Reading an antibody interface with a glutaredoxin domain, mutation by mutation

The starting design was an antibody Fv that sat against a glutaredoxin domain-containing protein, using loops from both its heavy and light chains.

Target: MTNVATVYSTTTCPYCTMMKNYLTEQNIEFEEVLLTTEEEKKKLVEETGQMGVPQTKLNGKWILGFNPEAVQEALKG

Starting design: VH: EVQLVQSGAEVKKPGSSVKVSCKASGGFDSDDTISWVRQAPGQGLEWMGGILPEFDKANYAQKFQGRVTITADESTSTAYMELSSLRSEDTAVYYCAREDIGEPYVSSWGQGTLVTVSS VL: NFMLTQPHSVSESPGKTVTISCTRSSGNIRNYSVYWYQQRPGSAPTTVIYRNDYRSSGVPDRFSGSIDSSSNSASLTISGLKTEDEADYYCQSVDFTVNELVFGGGTKLTVL

Structure prediction before any mutation:
Amino acid sequence: MTNVATVYSTTTCPYCTMMKNYLTEQNIEFEEVLLTTEEEKKKLVEETGQMGVPQTKLNGKWILGFNPEAVQEALKG
Amino acid sequence: EVQLVQSGAEVKKPGSSVKVSCKASGGFDSDDTISWVRQAPGQGLEWMGGILPEFDKANYAQKFQGRVTITADESTSTAYMELSSLRSEDTAVYYCAREDIGEPYVSSWGQGTLVTVSS
Amino acid sequence: NFMLTQPHSVSESPGKTVTISCTRSSGNIRNYSVYWYQQRPGSAPTTVIYRNDYRSSGVPDRFSGSIDSSSNSASLTISGLKTEDEADYYCQSVDFTVNELVFGGGTKLTVL
Repeated sequence: MTNVATVYSTTTCPYCTMMKNYLTEQNIEFEEVLLTTEEEKKKLVEETGQMGVPQTKLNGKWILGFNPEAVQEALKG
Repeated sequence: EVQLVQSGAEVKKPGSSVKVSCKASGGFDSDDTISWVRQAPGQGLEWMGGILPEFDKANYAQKFQGRVTITADESTSTAYMELSSLRSEDTAVYYCAREDIGEPYVSSWGQGTLVTVSS
Repeated sequence: NFMLTQPHSVSESPGKTVTISCTRSSGNIRNYSVYWYQQRPGSAPTTVIYRNDYRSSGVPDRFSGSIDSSSNSASLTISGLKTEDEADYYCQSVDFTVNELVFGGGTKLTVL
């Protein structure tokens, strides 16, 4: 079973760092998408309905911020 | 530093609405939300909701869902908070606040707007 | 959803040290940064501590923040207490589940 997360982040983002560290500690593979333009940020907000970073997509579920409980729930698929 | 300048004090009747403005003197930043925090006399701080002005996206605290509307006008760099169906317990100072999308805390505060609800 | 609980008031003499606690009701406090705000009478709040223990620009080094996982609490400590420190102090964290800022109930600091 391969769980691959996508972490949407900005350059200065303490909770993004915490989420990436947590995913590494849990042996969850992830890719990072660094949001550098207003268009990229707008598309994320339009898709998720949430403002703020990080936003992590894992197993078809979106997780706002640093939320280990939500990560574990998403793994239960 | 960006300053947040709010509209003046208001006196309102129960059942009416109030709309408070908040101008961001340095303009809106795509990484910043403008949020609203109220404080009843002698009481604590209570987060009401916020808006990401450039994307016209607002989020509301569950307590105020259905009574509060937060909007923004990019051309004037001004955010608005409207609270409807006012009651005496809505008497409070209303602060606008700036938050960063990557680190949600209040980085700067407006001066506050006193709204008094009395018959 | 969680609450942040602070003592209603604390007092101490000038030159002494005071600690204001902020206890989180659920979830591990180490996972969610704590922020501290100072509000002097008649004024808007100002941010004094961000990210648990970092001082905002212009805040004296006698202000410090800490967290304690065993009590699930954060603390604001003010040493060398001055009369100008008399204010209300609020802790705050984010609730990512509902995307809301949660404030503690506030602590009135009196400097006698």

All structures and outcomes here were computed, and none was confirmed by experiment. Binder residues carry H: for heavy or L: for light and are numbered sequentially along each chain; target residues have no prefix.

CDR-H1 and CDR-H2 faced the target helix bearing E38, K41, K42 and V45, along with M51 in the following loop. CDR-H3 paired with the backbone of V53 and reached P14 and Y15. The light chain gathered around Y15 and the stretch from L64 to F66. Each variant was compared with its parent, the best design up to that point.

Variant 1. H:E54D shortened a CDR-H2 glutamate that lay near another acid, E38. With this mutation included, the binder was predicted to track the parent closely, and the parent stayed. The aspartate rested against E38 but kept the negative charge, so any repulsion probably remained.

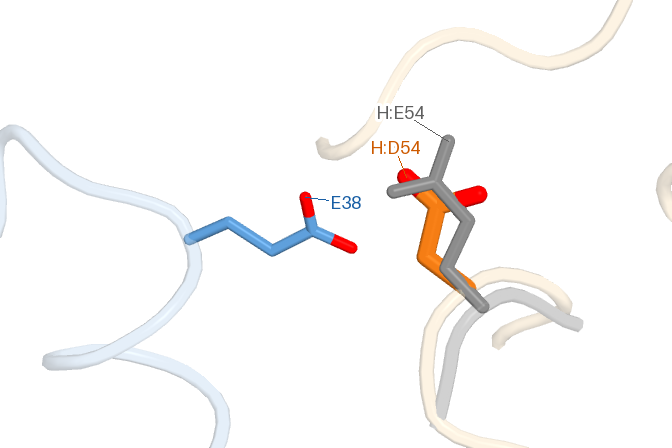
H:E54D beside E38, with the old side chain gray, the new one orange and the target in blue. Throughout, dashed lines are the polar contacts of just the one model drawn; the text counts only contacts that most of the models share.

Variant 2. H:I101D put an acid in CDR-H3, where isoleucine had made a backbone-to-backbone hydrogen bond with V53. The change badly hurt predicted binding. No reliable pose emerged. Aspartate has the same backbone groups, so the cost may have come from placing a charge where water was scarce.

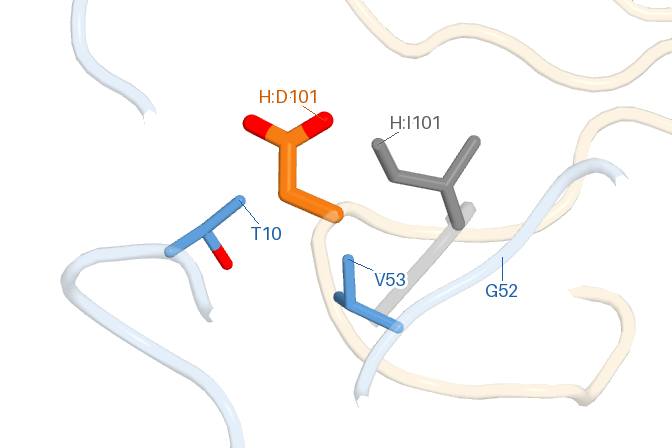
H:I101D laid onto the parent's pose, with T10, G52 and V53.

Variant 3. L:R51L replaced the CDR-L2 arginine that leaned on P14. Upon this mutation, the complex was predicted to form far less readily. The binder's placement became uncertain; perhaps the shorter, branched leucine could not reproduce arginine's reach or polarity.

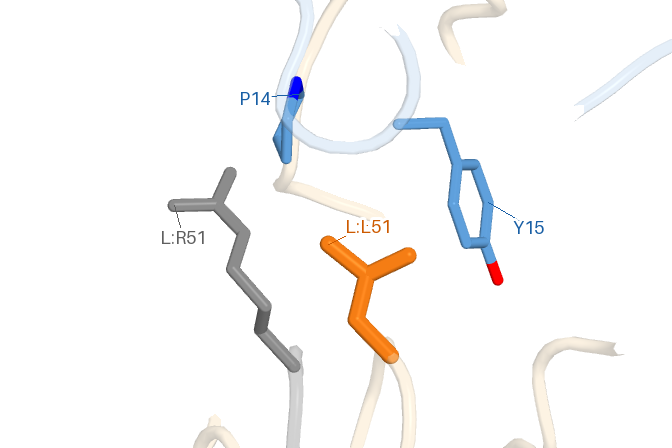
L:R51L near P14 and Y15.

Variant 4. H:D31Y exchanged the CDR-H1 aspartate, a salt-bridge partner of K41, for tyrosine. Per the model, it sharply lowered affinity for the target. There was no trustworthy pose to inspect, but a bulky, neutral ring would be a poor substitute in a charge pair.

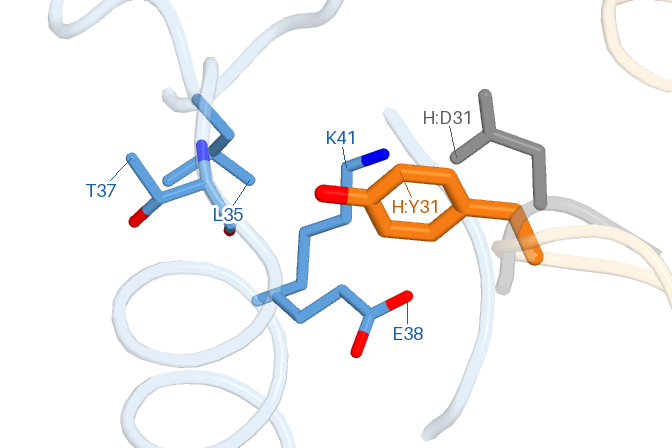
H:D31Y laid onto the parent's pose, with L35, T37, E38 and K41.

Variant 5. H:T33S removed a methyl group from the CDR-H1 threonine that touched M51. For this variant, the expected strength of binding shrank. The model did not settle on a binding arrangement. The methyl may have helped seat the loop against methionine.

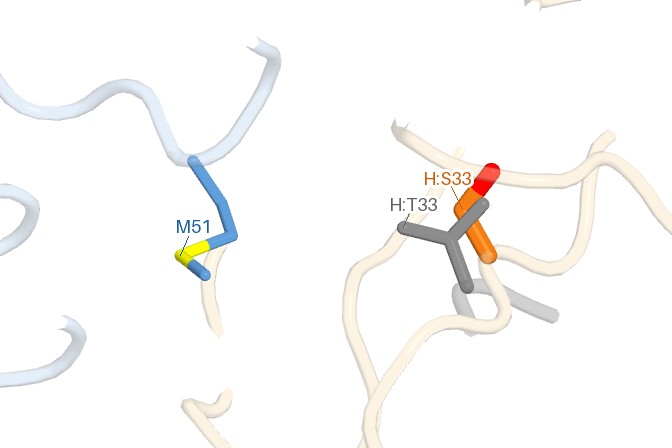
H:T33S next to M51.

Variant 6. H:I101L and H:E103M changed the CDR-H3 residues that met V53 and P14, respectively. As long as both were included, the binder was predicted to fall far short of the parent. No dependable contacts could be read, and neither mutation could be blamed individually.

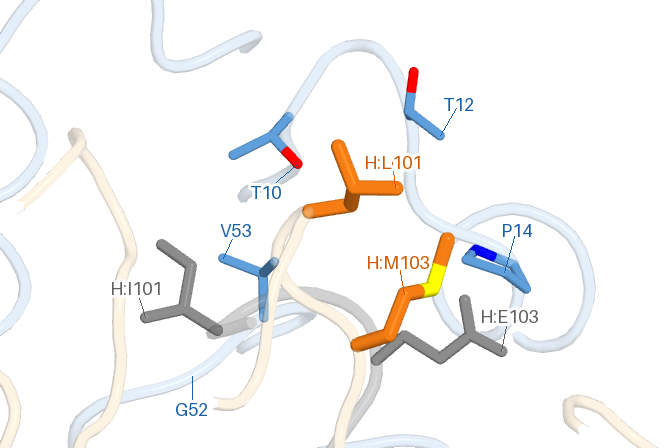
H:I101L and H:E103M laid onto the parent's pose, with T10, T12, P14, G52 and V53.

Variant 7. L:Y32F took the hydroxyl off a CDR-L1 tyrosine that grazed Y15, F66, N67 and P68. The change was about neutral for predicted binding and was not kept. Phenylalanine still brushed Y15 and F66, suggesting that the hydroxyl had contributed little.

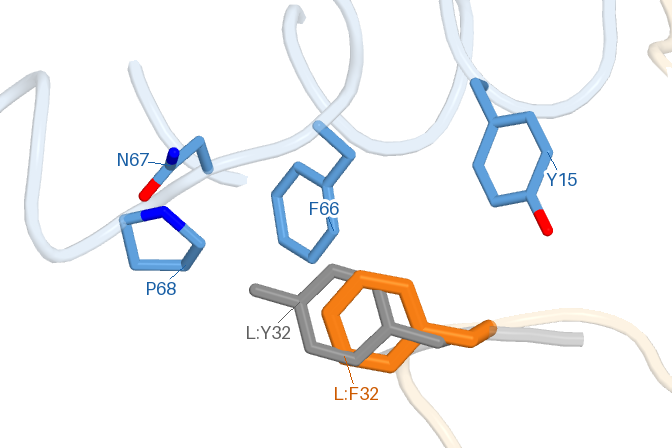
L:Y32F with Y15, F66, N67 and P68.

Variant 8. H:K57V came with L:F96M. The lysine had touched V45 and hydrogen-bonded to the G49 backbone, while the phenylalanine lay against Y15, L64, G65 and F66. Upon the double mutation, the modelled complex formed much less readily. Its geometry was unclear. Losing the lysine's hydrogen bond, the flat ring or both could have been responsible.

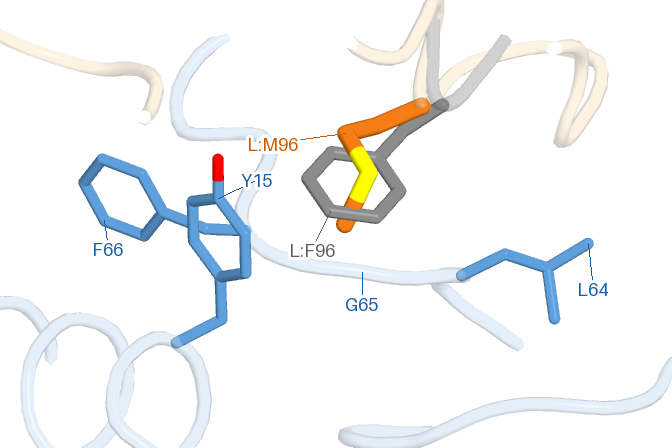
L:F96M among Y15, L64, G65 and F66.

Variant 9. H:G102P replaced a CDR-H3 glycine in light contact with C13, P14, Y15 and V53. According to the model, affinity dropped steeply. No convincing pose was found. Proline restricts the backbone and may have distorted the neighbouring hydrogen bond between H:I101 and V53.

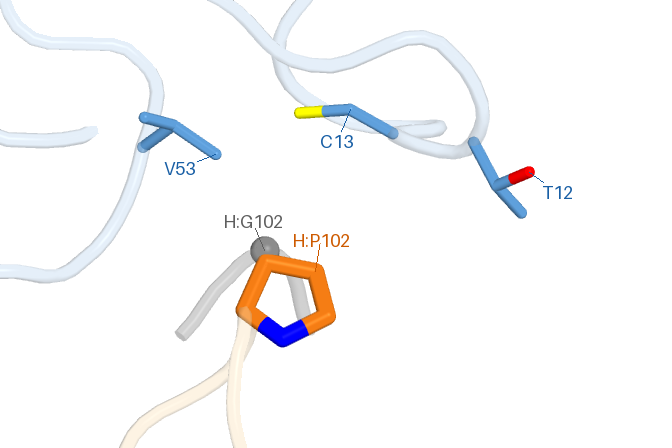
H:G102P near T12, C13 and V53.

Variant 10. L:S33F enlarged a CDR-L1 serine whose backbone hydrogen-bonded to Y15. For this variant, predicted binding strength grew greatly, and it became the parent. Phenylalanine preserved that bond and added packing against P14, Y15 and M18. Some of this extra contact, at a spot serine had left uncovered, probably accounted for the gain.

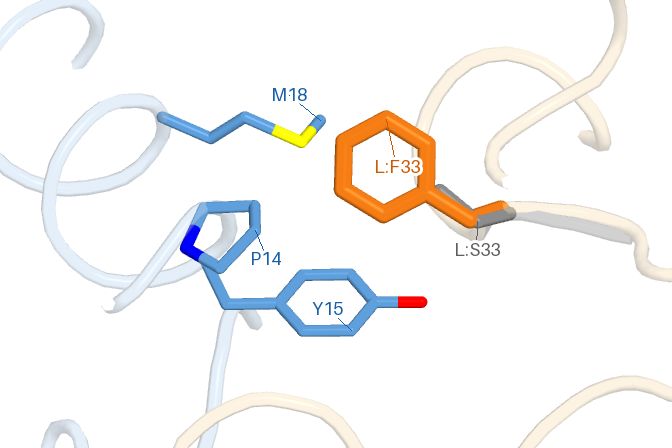
L:S33F with P14, Y15 and M18.

Variant 11. H:I101T altered the backbone partner of V53, and L:N99K replaced a CDR-L3 asparagine that touched L64 and hydrogen-bonded to Q50 and the M51 backbone. With both included, the binder was expected to underperform the new parent by a wide margin. Threonine held no consistent contact, while lysine kept Q50 and L64 but lost the M51 bond. Elsewhere, L:T97 gained a hydrogen bond to N67, but H:K57 lost its bond to G49 and L:V94 left Y15. Together, the mutations seemed to loosen the hold on the loop from G49 to V53.

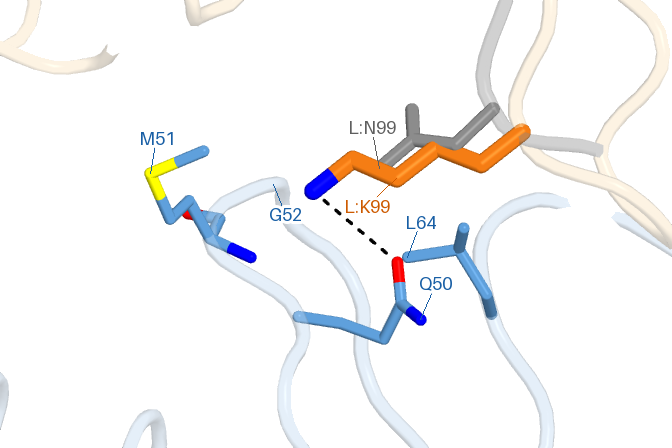
L:N99K with Q50, M51, G52 and L64.

Variant 12. H:L52Y and H:E54V changed the CDR-H2 leucine on M51 and the glutamate near E38. The combined change helped predicted binding, and both mutations were carried forward. Tyrosine reached V45 as well as M51, and valine settled against E38 and K42. H:F55 shifted from E38 and K41 toward V45, H:I101 picked up T10, and the framework acid H:E74 came close to E38. Broader packing or removal of the charge at H:54 could explain the gain, but neither mutation was tried alone.

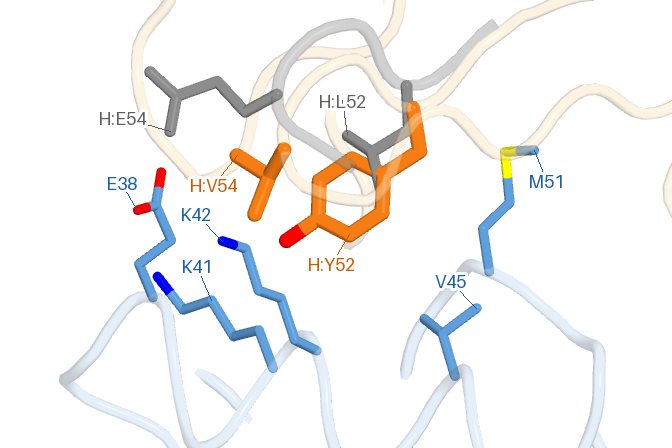
H:L52Y and H:E54V with E38, K41, K42, V45 and M51.

Variant 13. H:G102Y was paired with L:F96I. The glycine had skimmed T10, T12 through Y15, and V53; the phenylalanine had covered Y15, L64 and G65. Upon these mutations, the complex was computed to form far less readily. Tyrosine met T10, G52 and V53 and hydrogen-bonded to K41, which lost its bond to H:S30. Isoleucine lay against N67 instead of the ring's former partners. The new contacts apparently failed to make up for those displaced.

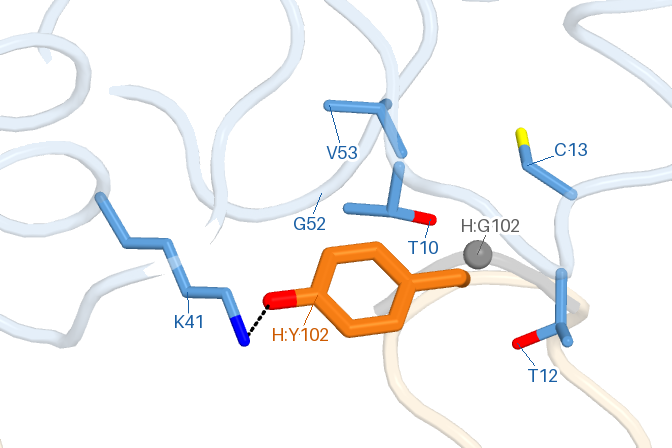
H:G102Y with T10, T12, C13, K41, G52 and V53.

Variant 14. H:F55A trimmed a CDR-H2 ring that by then rested on K42, V45 and E46. Per the model, it boosted affinity, and the variant became the parent. Alanine still touched K42 and V45. H:Y52 gained contact with K41 and H:S30 with E38, although H:V54 left K42. Less bulk may have let the neighbours fit the helix better.

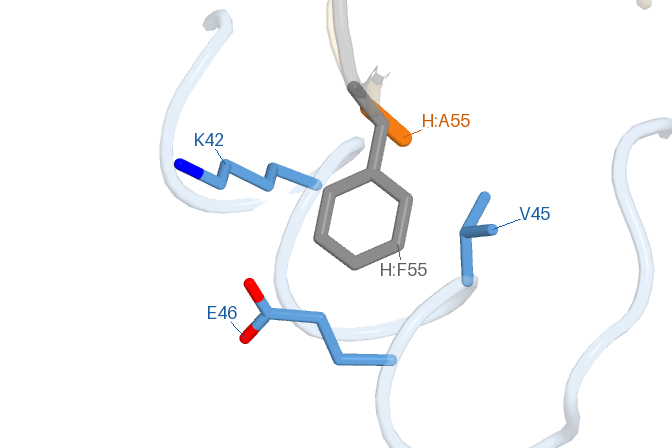
H:F55A beside K42, V45 and E46.

Variant 15. L:F33N put a polar amide in place of the ring lying on P14, Y15 and M18. For this variant, predicted binding strength persisted at about the same level, and the parent was retained. Asparagine kept the backbone hydrogen bond and packed only against Y15. That suggested packing on Y15, which serine had lacked, mattered more than aromaticity or reaching P14 and M18.

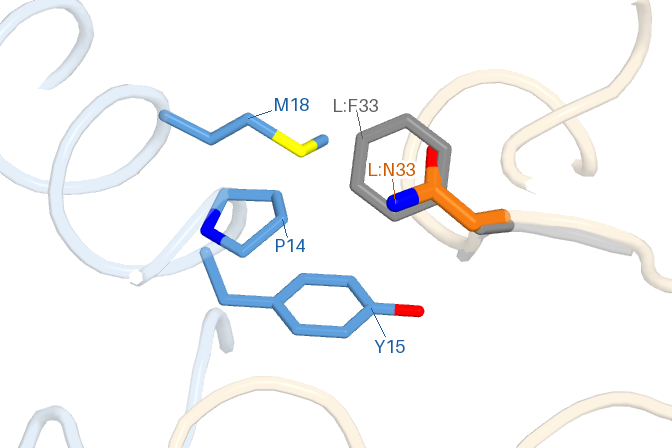
L:F33N with P14, Y15 and M18.

The best design overall was variant 14, carrying L:S33F, H:L52Y, H:E54V and H:F55A. It was predicted to bind far better than the start, with a confidently modelled interface.

Final design: VH: EVQLVQSGAEVKKPGSSVKVSCKASGGFDSDDTISWVRQAPGQGLEWMGGIYPVADKANYAQKFQGRVTITADESTSTAYMELSSLRSEDTAVYYCAREDIGEPYVSSWGQGTLVTVSS VL: NFMLTQPHSVSESPGKTVTISCTRSSGNIRNYFVYWYQQRPGSAPTTVIYRNDYRSSGVPDRFSGSIDSSSNSASLTISGLKTEDEADYYCQSVDFTVNELVFGGGTKLTVL

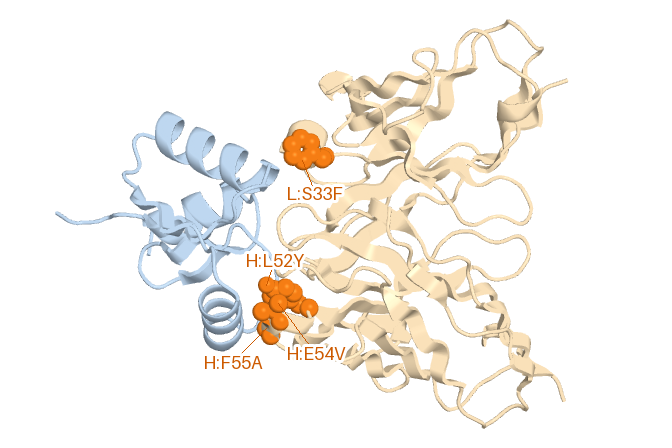
The whole final complex, with the target pale blue, the binder pale orange and side chains that differ from the start as orange spheres.

Around P14 and Y15, the predictions favored a side chain at L:33 able to pack on Y15, with phenylalanine and asparagine both serving, and arginine over leucine at L:51. Along the loop from G49 to V53, they favored threonine at H:33, isoleucine at H:101 and a flexible glycine at H:102. The ring of L:F96 and the hydrogen bonds of H:K57 and L:N99 also looked worth keeping, though these residues were changed only in double mutants.

On the helix from E38 to V45, the predictions favored an acid at H:31 facing K41, tyrosine at H:52 together with uncharged valine at H:54, and, in that setting, a small residue at H:55. They argued against giving up the K41 salt bridge, putting an acid at H:101 or stiffening H:102 with proline.